Side-chain replacements in a minibinder against CheW

This site on the chemotaxis protein CheW presents a mixed chemical problem: strands bearing nonpolar side chains lie among acidic and basic residues, so a binder must cover greasy surface while satisfying charges and exposed backbone groups. All structures and outcomes below were computed from models of the complex, not measured.

Target sequence: MGSLVTTRQAATAVEEEAQYLTFMLNGEMFAIGILGIKEIIEYGSLTVVPMMPAFVRGVINLRGAVVPVVDLSARFGRQNSDITRRSCVIIIEASTEDGQPQDIGLLVDNVSAVLEIPASQIEPPPNFGARIRADFISGMAKVDGKFVIVLEVEKVLSIDEMSSLAAAGQAPALDLDAH

Starting 74-residue binder: HARIKEPDGIYPFDDRFRIVEYRLPDGRVLYRLPPNDDPDDAGAAGAILYDDPEATAEQAAARFRRVYADRIAQ

Co-folded model of the target and the binder:
Amino acid sequence: MGSLVTTRQAATAVEEEAQYLTFMLNGEMFAIGILGIKEIIEYGSLTVVPMMPAFVRGVINLRGAVVPVVDLSARFGRQNSDITRRSCVIIIEASTEDGQPQDIGLLVDNVSAVLEIPASQIEPPPNFGARIRADFISGMAKVDGKFVIVLEVEKVLSIDEMSSLAAAGQAPALDLDAH
Amino acid sequence: HARIKEPDGIYPFDDRFRIVEYRLPDGRVLYRLPPNDDPDDAGAAGAILYDDPEATAEQAAARFRRVYADRIAQ
Repeated sequence: MGSLVTTRQAATAVEEEAQYLTFMLNGEMFAIGILGIKEIIEYGSLTVVPMMPAFVRGVINLRGAVVPVVDLSARFGRQNSDITRRSCVIIIEASTEDGQPQDIGLLVDNVSAVLEIPASQIEPPPNFGARIRADFISGMAKVDGKFVIVLEVEKVLSIDEMSSLAAAGQAPALDLDAH
Repeated sequence: HARIKEPDGIYPFDDRFRIVEYRLPDGRVLYRLPPNDDPDDAGAAGAILYDDPEATAEQAAARFRRVYADRIAQ
């Protein structure tokens, strides 16, 4: 029982406590499923890309690949993130409509703890008004008296936005308005 | 209940910092360098995610020194 549960568990077959990485955006705590994270890097120099949505902070060079960096605070219709020495970029892999993989960086204020949250403990979010669209949120959890907003990271960007970011990541579109 | 995951290891890094290890369900290993709690210290904040389940705290420490030296020195 115990060893089989810990060694054989996939996230899909038996409901167990899924693991989440928490991070901060402007004083609020968010979480994303840790299995969807490819890597975590420090915020560094980035290249501003014209003609991208305002919530795209720019692109970075990650081992030769061009990776767009989404400012999640701006994506949620809030102010742009303030960059500090604690700022991090969480790399996730998403798919475009054509099934092509696309790495995307999520700019966050800082990375915090790992949480274990059973699916049954993720409750529907209360009505936030128009602060964060409900389709971005998998739910709410409560840990040590604090609310944690659990994101559905694959829904933070639409398929059309994913495809647009993929095109920019391939570089030719970066210079469309030179004239 | 939702709870803070207990680290699988905590290792000294220097006088001000520790490396926190989490062994993940998919076999990967996450090492965090948590920020210093001192408000006058800018602190270090970093994380390294290894695909290799044989990863060690010594590997993480060496990489933290190379990649995050500026954040650690402050």

Each mutant was built from and compared with the running best, initially the starting binder. Replaced residues belong to the binder, and their contact partners to CheW.

(1) Pro25→Arg changed a loop residue that rested against target Gln19. Computed binding went up sharply, and the mutant became the running best. Arg25 kept that contact, hydrogen-bonded to the backbones of Val14 and Glu17, and bonded to Gln19 through its own backbone. Arginine's reach and a backbone NH, which proline lacks, probably both helped.

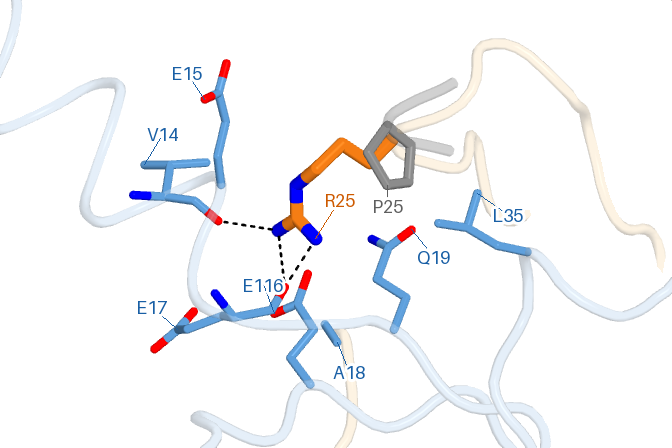
Pro25→Arg near target Val14, Glu17 and Gln19, with the old side chain gray, the new one orange and target residues blue. The close-ups each come from a single predicted structure, whose polar contacts are dashed; the text goes by what most predictions agree on, which may be fewer bonds.

(2) Arg3→Met altered a loop residue salt-bridged to target Glu17, and Ala45→Val a strand residue touching Arg86. Predicted affinity was essentially unchanged, and neither was kept. Met3 lost the bridge but retained a backbone hydrogen bond with Glu116, while Val45 met Arg85. The bridge may have been dispensable, or its loss offset.

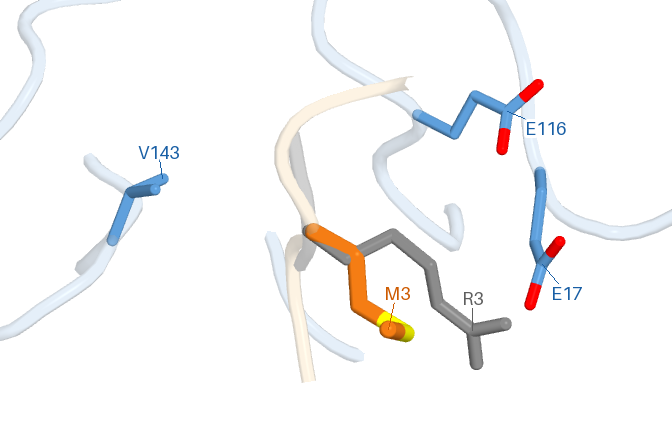
Arg3→Met beside target Glu17 and Glu116.

(3) Arg3→Val removed the same bridge, while Arg32→Asp replaced a strand residue that lay against target Ser112 and bonded to its backbone. The mutant came out behind in the prediction. Val3 preserved the backbone bond, but Asp32 scarcely reached Val111 and Ser112. Since Arg3 had seemed replaceable, position 32 was the likelier cause.

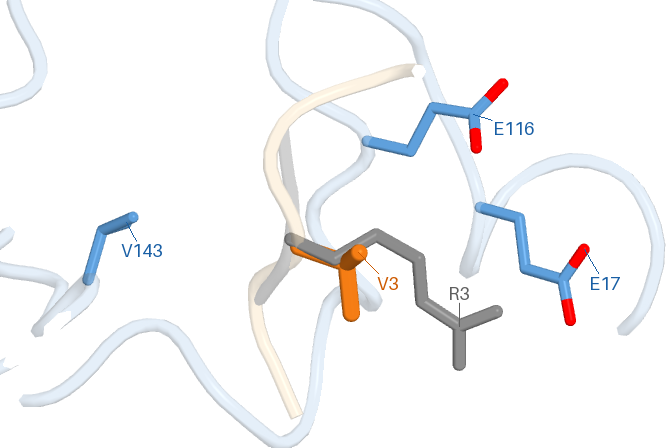
Arg3→Val beside target Glu17 and Glu116.

(4) Arg32→Trp changed that partner of target Ser112 alone. Computed binding held level, and arginine stayed. Trp32 bonded to the Val111 backbone and covered Ser112 and Ala113, suggesting that a large hydrogen-bond donor could serve here without a positive charge.

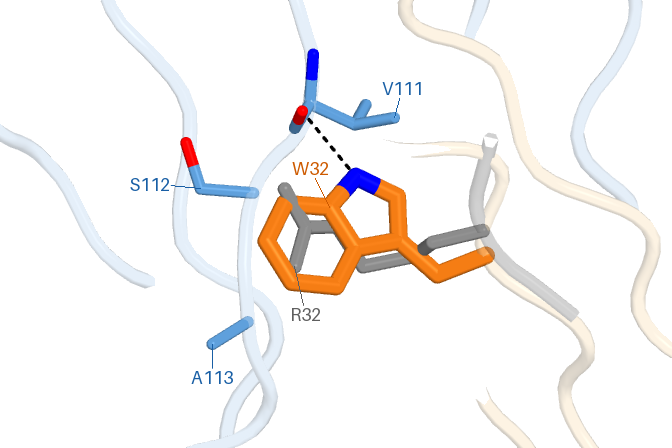
Arg32→Trp with target Val111, Ser112 and Ala113.

(5) Ala42→Gly trimmed a loop residue that grazed target Arg86. The mutant ranked about the same and was set aside. The Gly42 backbone formed a hydrogen bond to Arg86, with no evident net benefit.

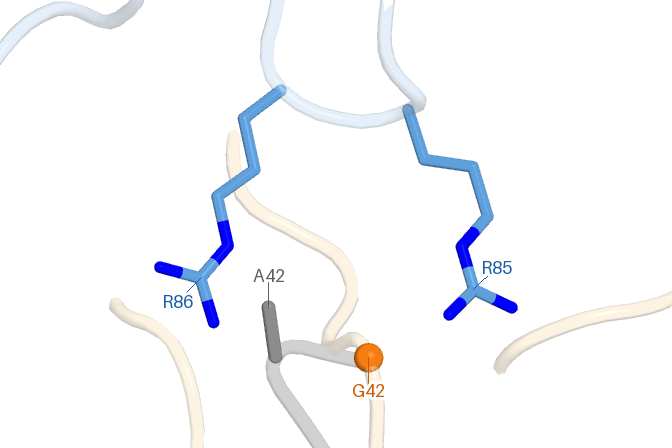
Ala42→Gly near target Arg85 and Arg86.

(6) Arg32→His again changed the partner of target Ser112, and Ala47→Val enlarged a strand residue touching Ile40 and Val111. Predicted affinity fell. His32 bonded to the backbones of Val111 and Ser112, and Val47 kept both partners. The shorter histidine no longer lay against Ser112, a possible cause, although neither replacement was isolated.

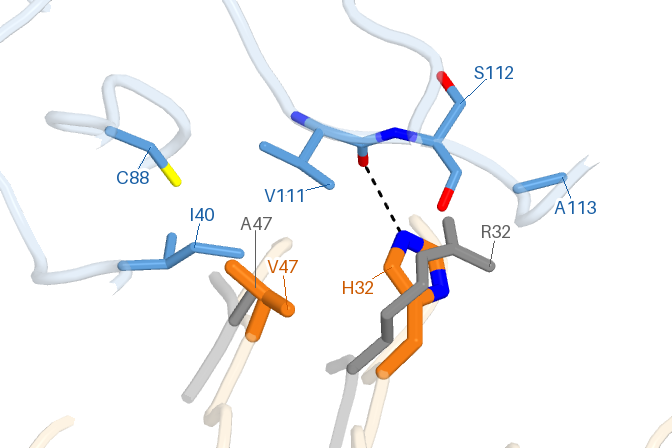
Arg32→His and Ala47→Val with target Ile40, Val111 and Ser112.

(7) Lys5→Ala and Tyr22→Ala shortened a loop residue and a strand residue that both contacted target Val114; Lys5 also touched Glu116 and paired with the Val114 backbone. Predicted affinity was far lower, and the binder could not be placed reliably. Lost packing around Val114 was a plausible reason, though damage to the binder's fold was also possible.

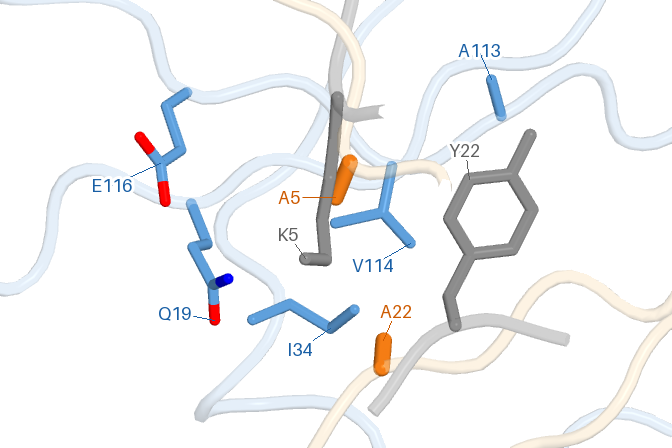
Lys5→Ala and Tyr22→Ala near target Val114 and Glu116.

(8) Ile4→Arg replaced a loop residue against target Leu115 and Val143, and Ala45→Ile enlarged the strand residue on Arg86. The pair came out ahead in the prediction and was carried forward. Arg4 lay along Ala113 and Leu115, Ile45 met Arg85, and binder Tyr68 and Arg71 gained bonds to the backbones of target Glu42 and Tyr43. Either replacement could have helped, perhaps by adjusting how the binder's helix sat.

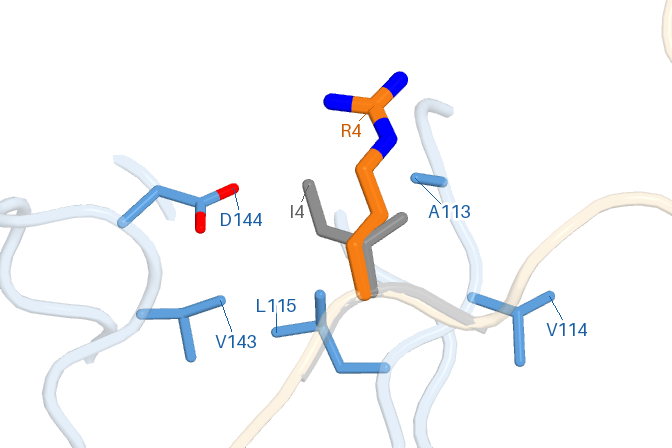
Ile4→Arg among target Ala113, Leu115, Val143 and Asp144.

(9) His1→Ser changed the terminal residue, loosely touching target Gln121 and its surroundings, and Arg28→Asn shortened a strand residue bonded to the backbones of Ile34 and Ile37. Computed binding went down. Ser1 gained a backbone bond to Gln121, but Asn28 only brushed Ile37. Asparagine was probably too short to supply arginine's hydrogen bonds.

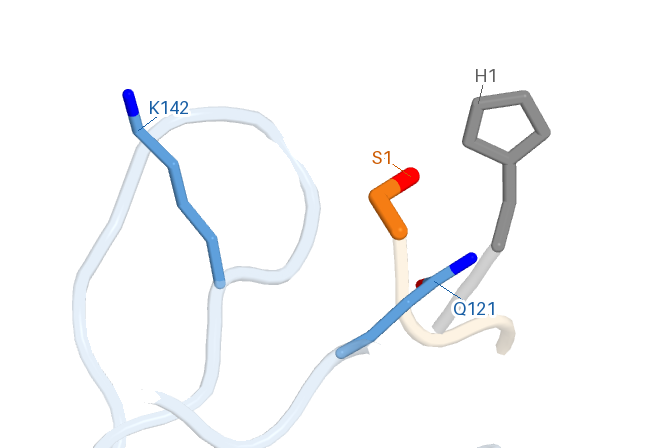
His1→Ser near target Gln121 and Lys142.

(10) Ala2→Glu altered a loop residue resting on target Ile117, and Gly46→Phe a strand residue just reaching Cys88. The mutant ranked worse. Glu2 sat against Asp144, Phe46 contacted Glu42, and binder Arg71 lost its bonds to the backbones of Arg85 and Ser87. Repulsion between the acids, displacement by the new ring, or both may have been responsible.

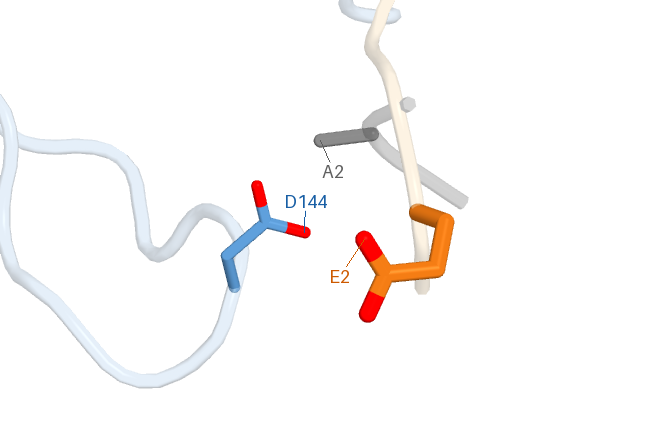
Ala2→Glu near target Asp144, with the old binder laid onto the new pose.

(11) Ile45→Met and Leu49→Tyr changed strand residues that touched target Arg85 and Ile37, respectively. Predicted affinity fell steeply. Tyr49 spread across Ile34, Ile37, Lys38 and Glu39, but Met45 had no stable partner, and binder Arg4 lost its contact with Leu115. The bulky ring may have shifted the binder, or flexible methionine may have packed less well than isoleucine.

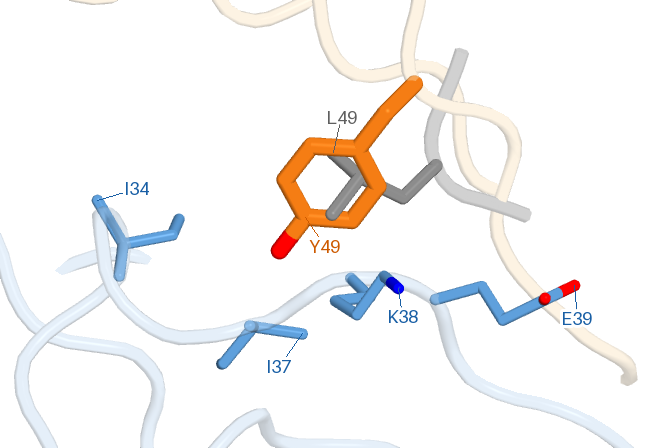
Leu49→Tyr with target Ile34, Ile37, Lys38 and Glu39.

(12) Arg4→Lys exchanged the basic loop residue lying on target Ala113 and Leu115. Computed binding hardly moved, so arginine remained. Lys4 made the same contacts, consistent with either long side chain providing the packing.

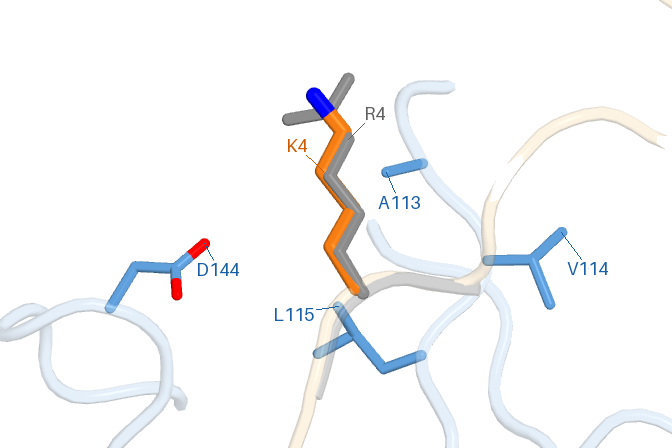
Arg4→Lys with target Ala113, Leu115 and Asp144.

(13) His1→Gly removed the loosely engaged terminal side chain, and Phe17→Tyr added a hydroxyl to a strand residue skimming target Arg85. Predicted affinity was similar, and neither was retained. Gly1 remained peripheral. Tyr17 hydrogen-bonded to Arg85 while binder Ile45 lost its contact there, possibly an even trade.

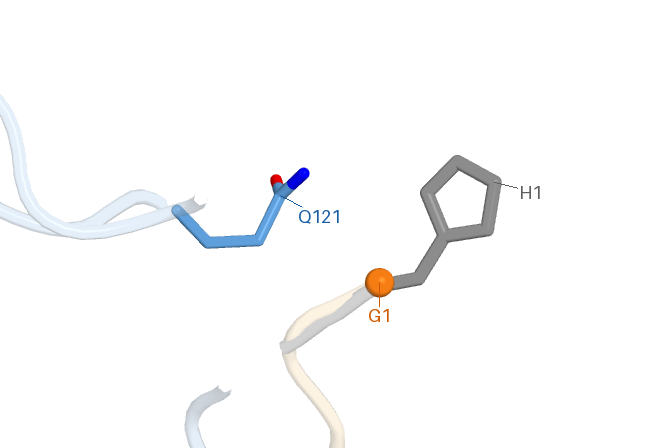
His1→Gly near target Gln121.

(14) Pro34→Leu, in a strand, and Asp38→Glu, in a loop, changed residues with no consistent target contact. Predicted affinity rose, making this the running best. Leu34 still had no partner, whereas Glu38 formed a salt bridge with target Arg86. Binder Ile45 also reached Arg86, and binder Arg4 bridged to Asp144. Glutamate's extra methylene plausibly brought its charge within range, although Leu34 could have acted through the fold.

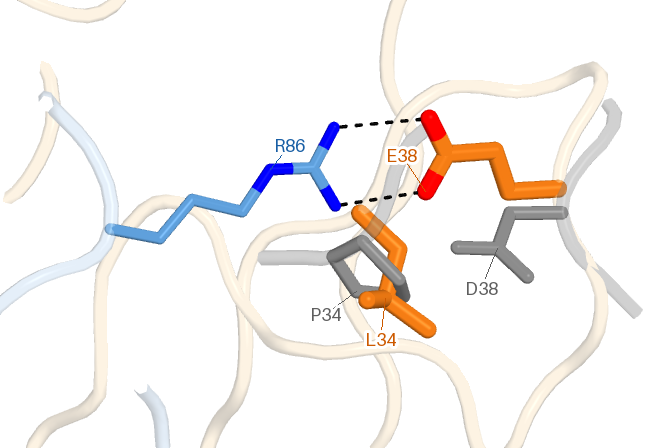
Asp38→Glu and Pro34→Leu with target Arg86.

(15) Ala47→Val enlarged the strand residue on target Ile40, and Glu58→Ala changed a helix residue without a steady partner. The mutant ranked level with the running best and was not kept. Val47 added contact with Val111, and Ala58 remained unengaged. This tolerance of valine pointed to histidine as the likelier liability in mutant 6.

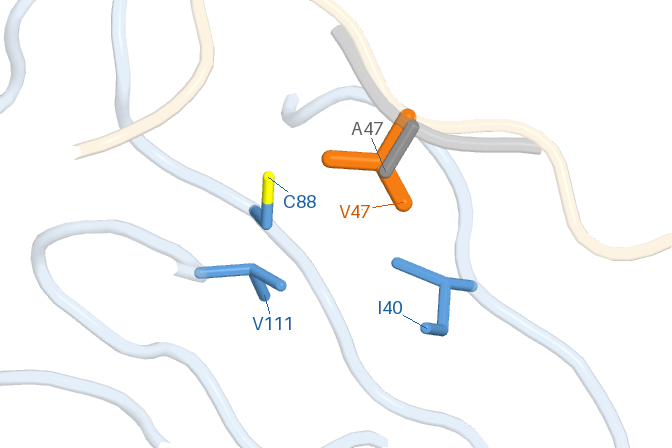
Ala47→Val with target Ile40, Cys88 and Val111.

(16) Ala2→Gly removed the loop methyl group touching target Ile117. Computed binding stayed about the same, and alanine was retained. Gly2 instead paired its backbone with that of Lys142, perhaps compensating for the lost packing.

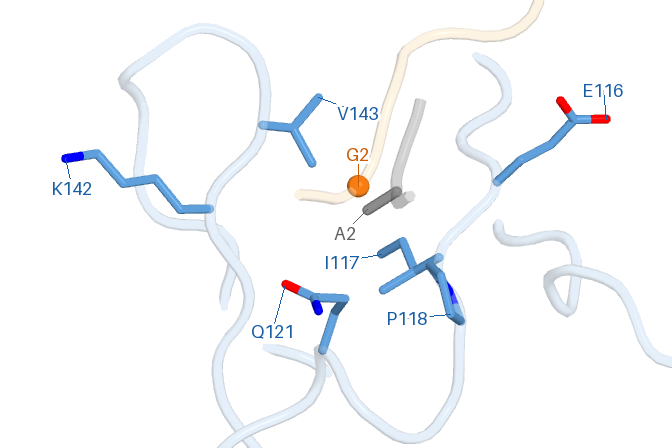
Ala2→Gly near target Ile117 and Lys142.

(17) His1→Trp enlarged the terminal residue near target Gln121, and Ala44→Lys lengthened a loop residue whose backbone paired with that of Val111. The mutant came out far behind in the prediction. Trp1 touched Lys142 and bonded through its backbone to Gln121; Lys44 contacted Val111 but lost the backbone pairing. That loss offered a likely explanation, though a penalty from tryptophan could not be excluded.

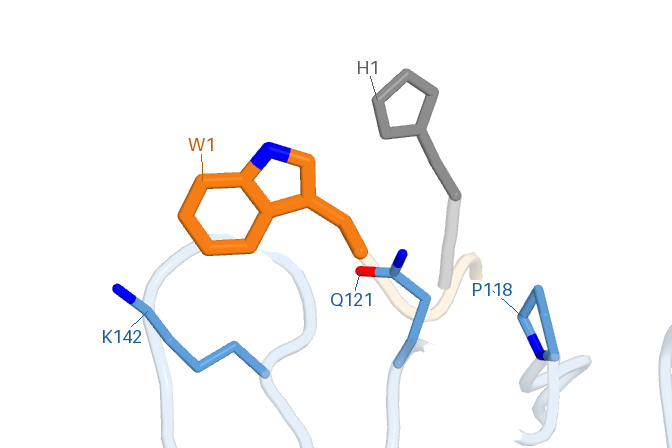
His1→Trp near target Pro118, Gln121 and Lys142.

The best design overall was mutant 14, carrying Ile4→Arg, Pro25→Arg, Pro34→Leu, Asp38→Glu and Ala45→Ile. Its predicted affinity was far higher than that of the start, and its interface was modelled with confidence.

Final sequence: HARRKEPDGIYPFDDRFRIVEYRLRDGRVLYRLLPNDEPDDAGAIGAILYDDPEATAEQAAARFRRVYADRIAQ

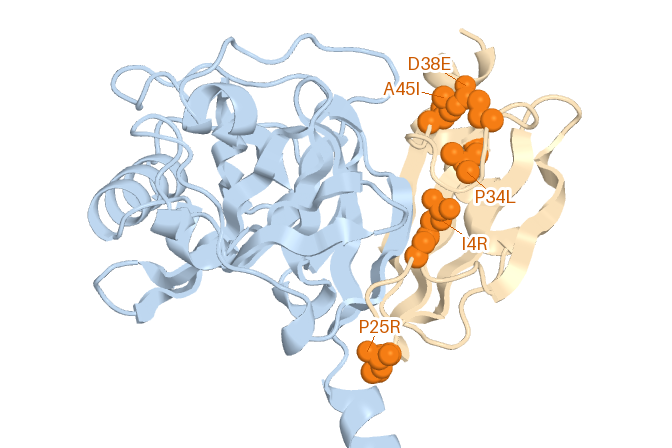
The final complex, with CheW pale blue, the binder pale orange and side chains differing from the start as orange spheres.

The predictions favored a binder that paired its backbone at positions 3, 5 and 44 with target Glu116, Val114 and Val111, and covered Val114 with Lys5, Tyr22 and Leu24. They also favored long hydrogen-bond donors reaching the target backbone: arginine at binder position 25, the clearest single gain, arginine at 28, and arginine or tryptophan at 32. Paired replacements supported, less directly, a long basic residue at 4, with Glu38 and Ile45 facing target Arg85 and Arg86. Alanine or valine at binder position 47 and leucine at 49 suited target Ile40 and Ile37.

The predictions disfavored truncating binder positions 5 and 22 together. They also went against mutants with shorter residues at 28 or 32, an acid at 2 near target Asp144, methionine at 45, or added bulk at 1, 44, 46 or 49, although each of these was seen only alongside another replacement.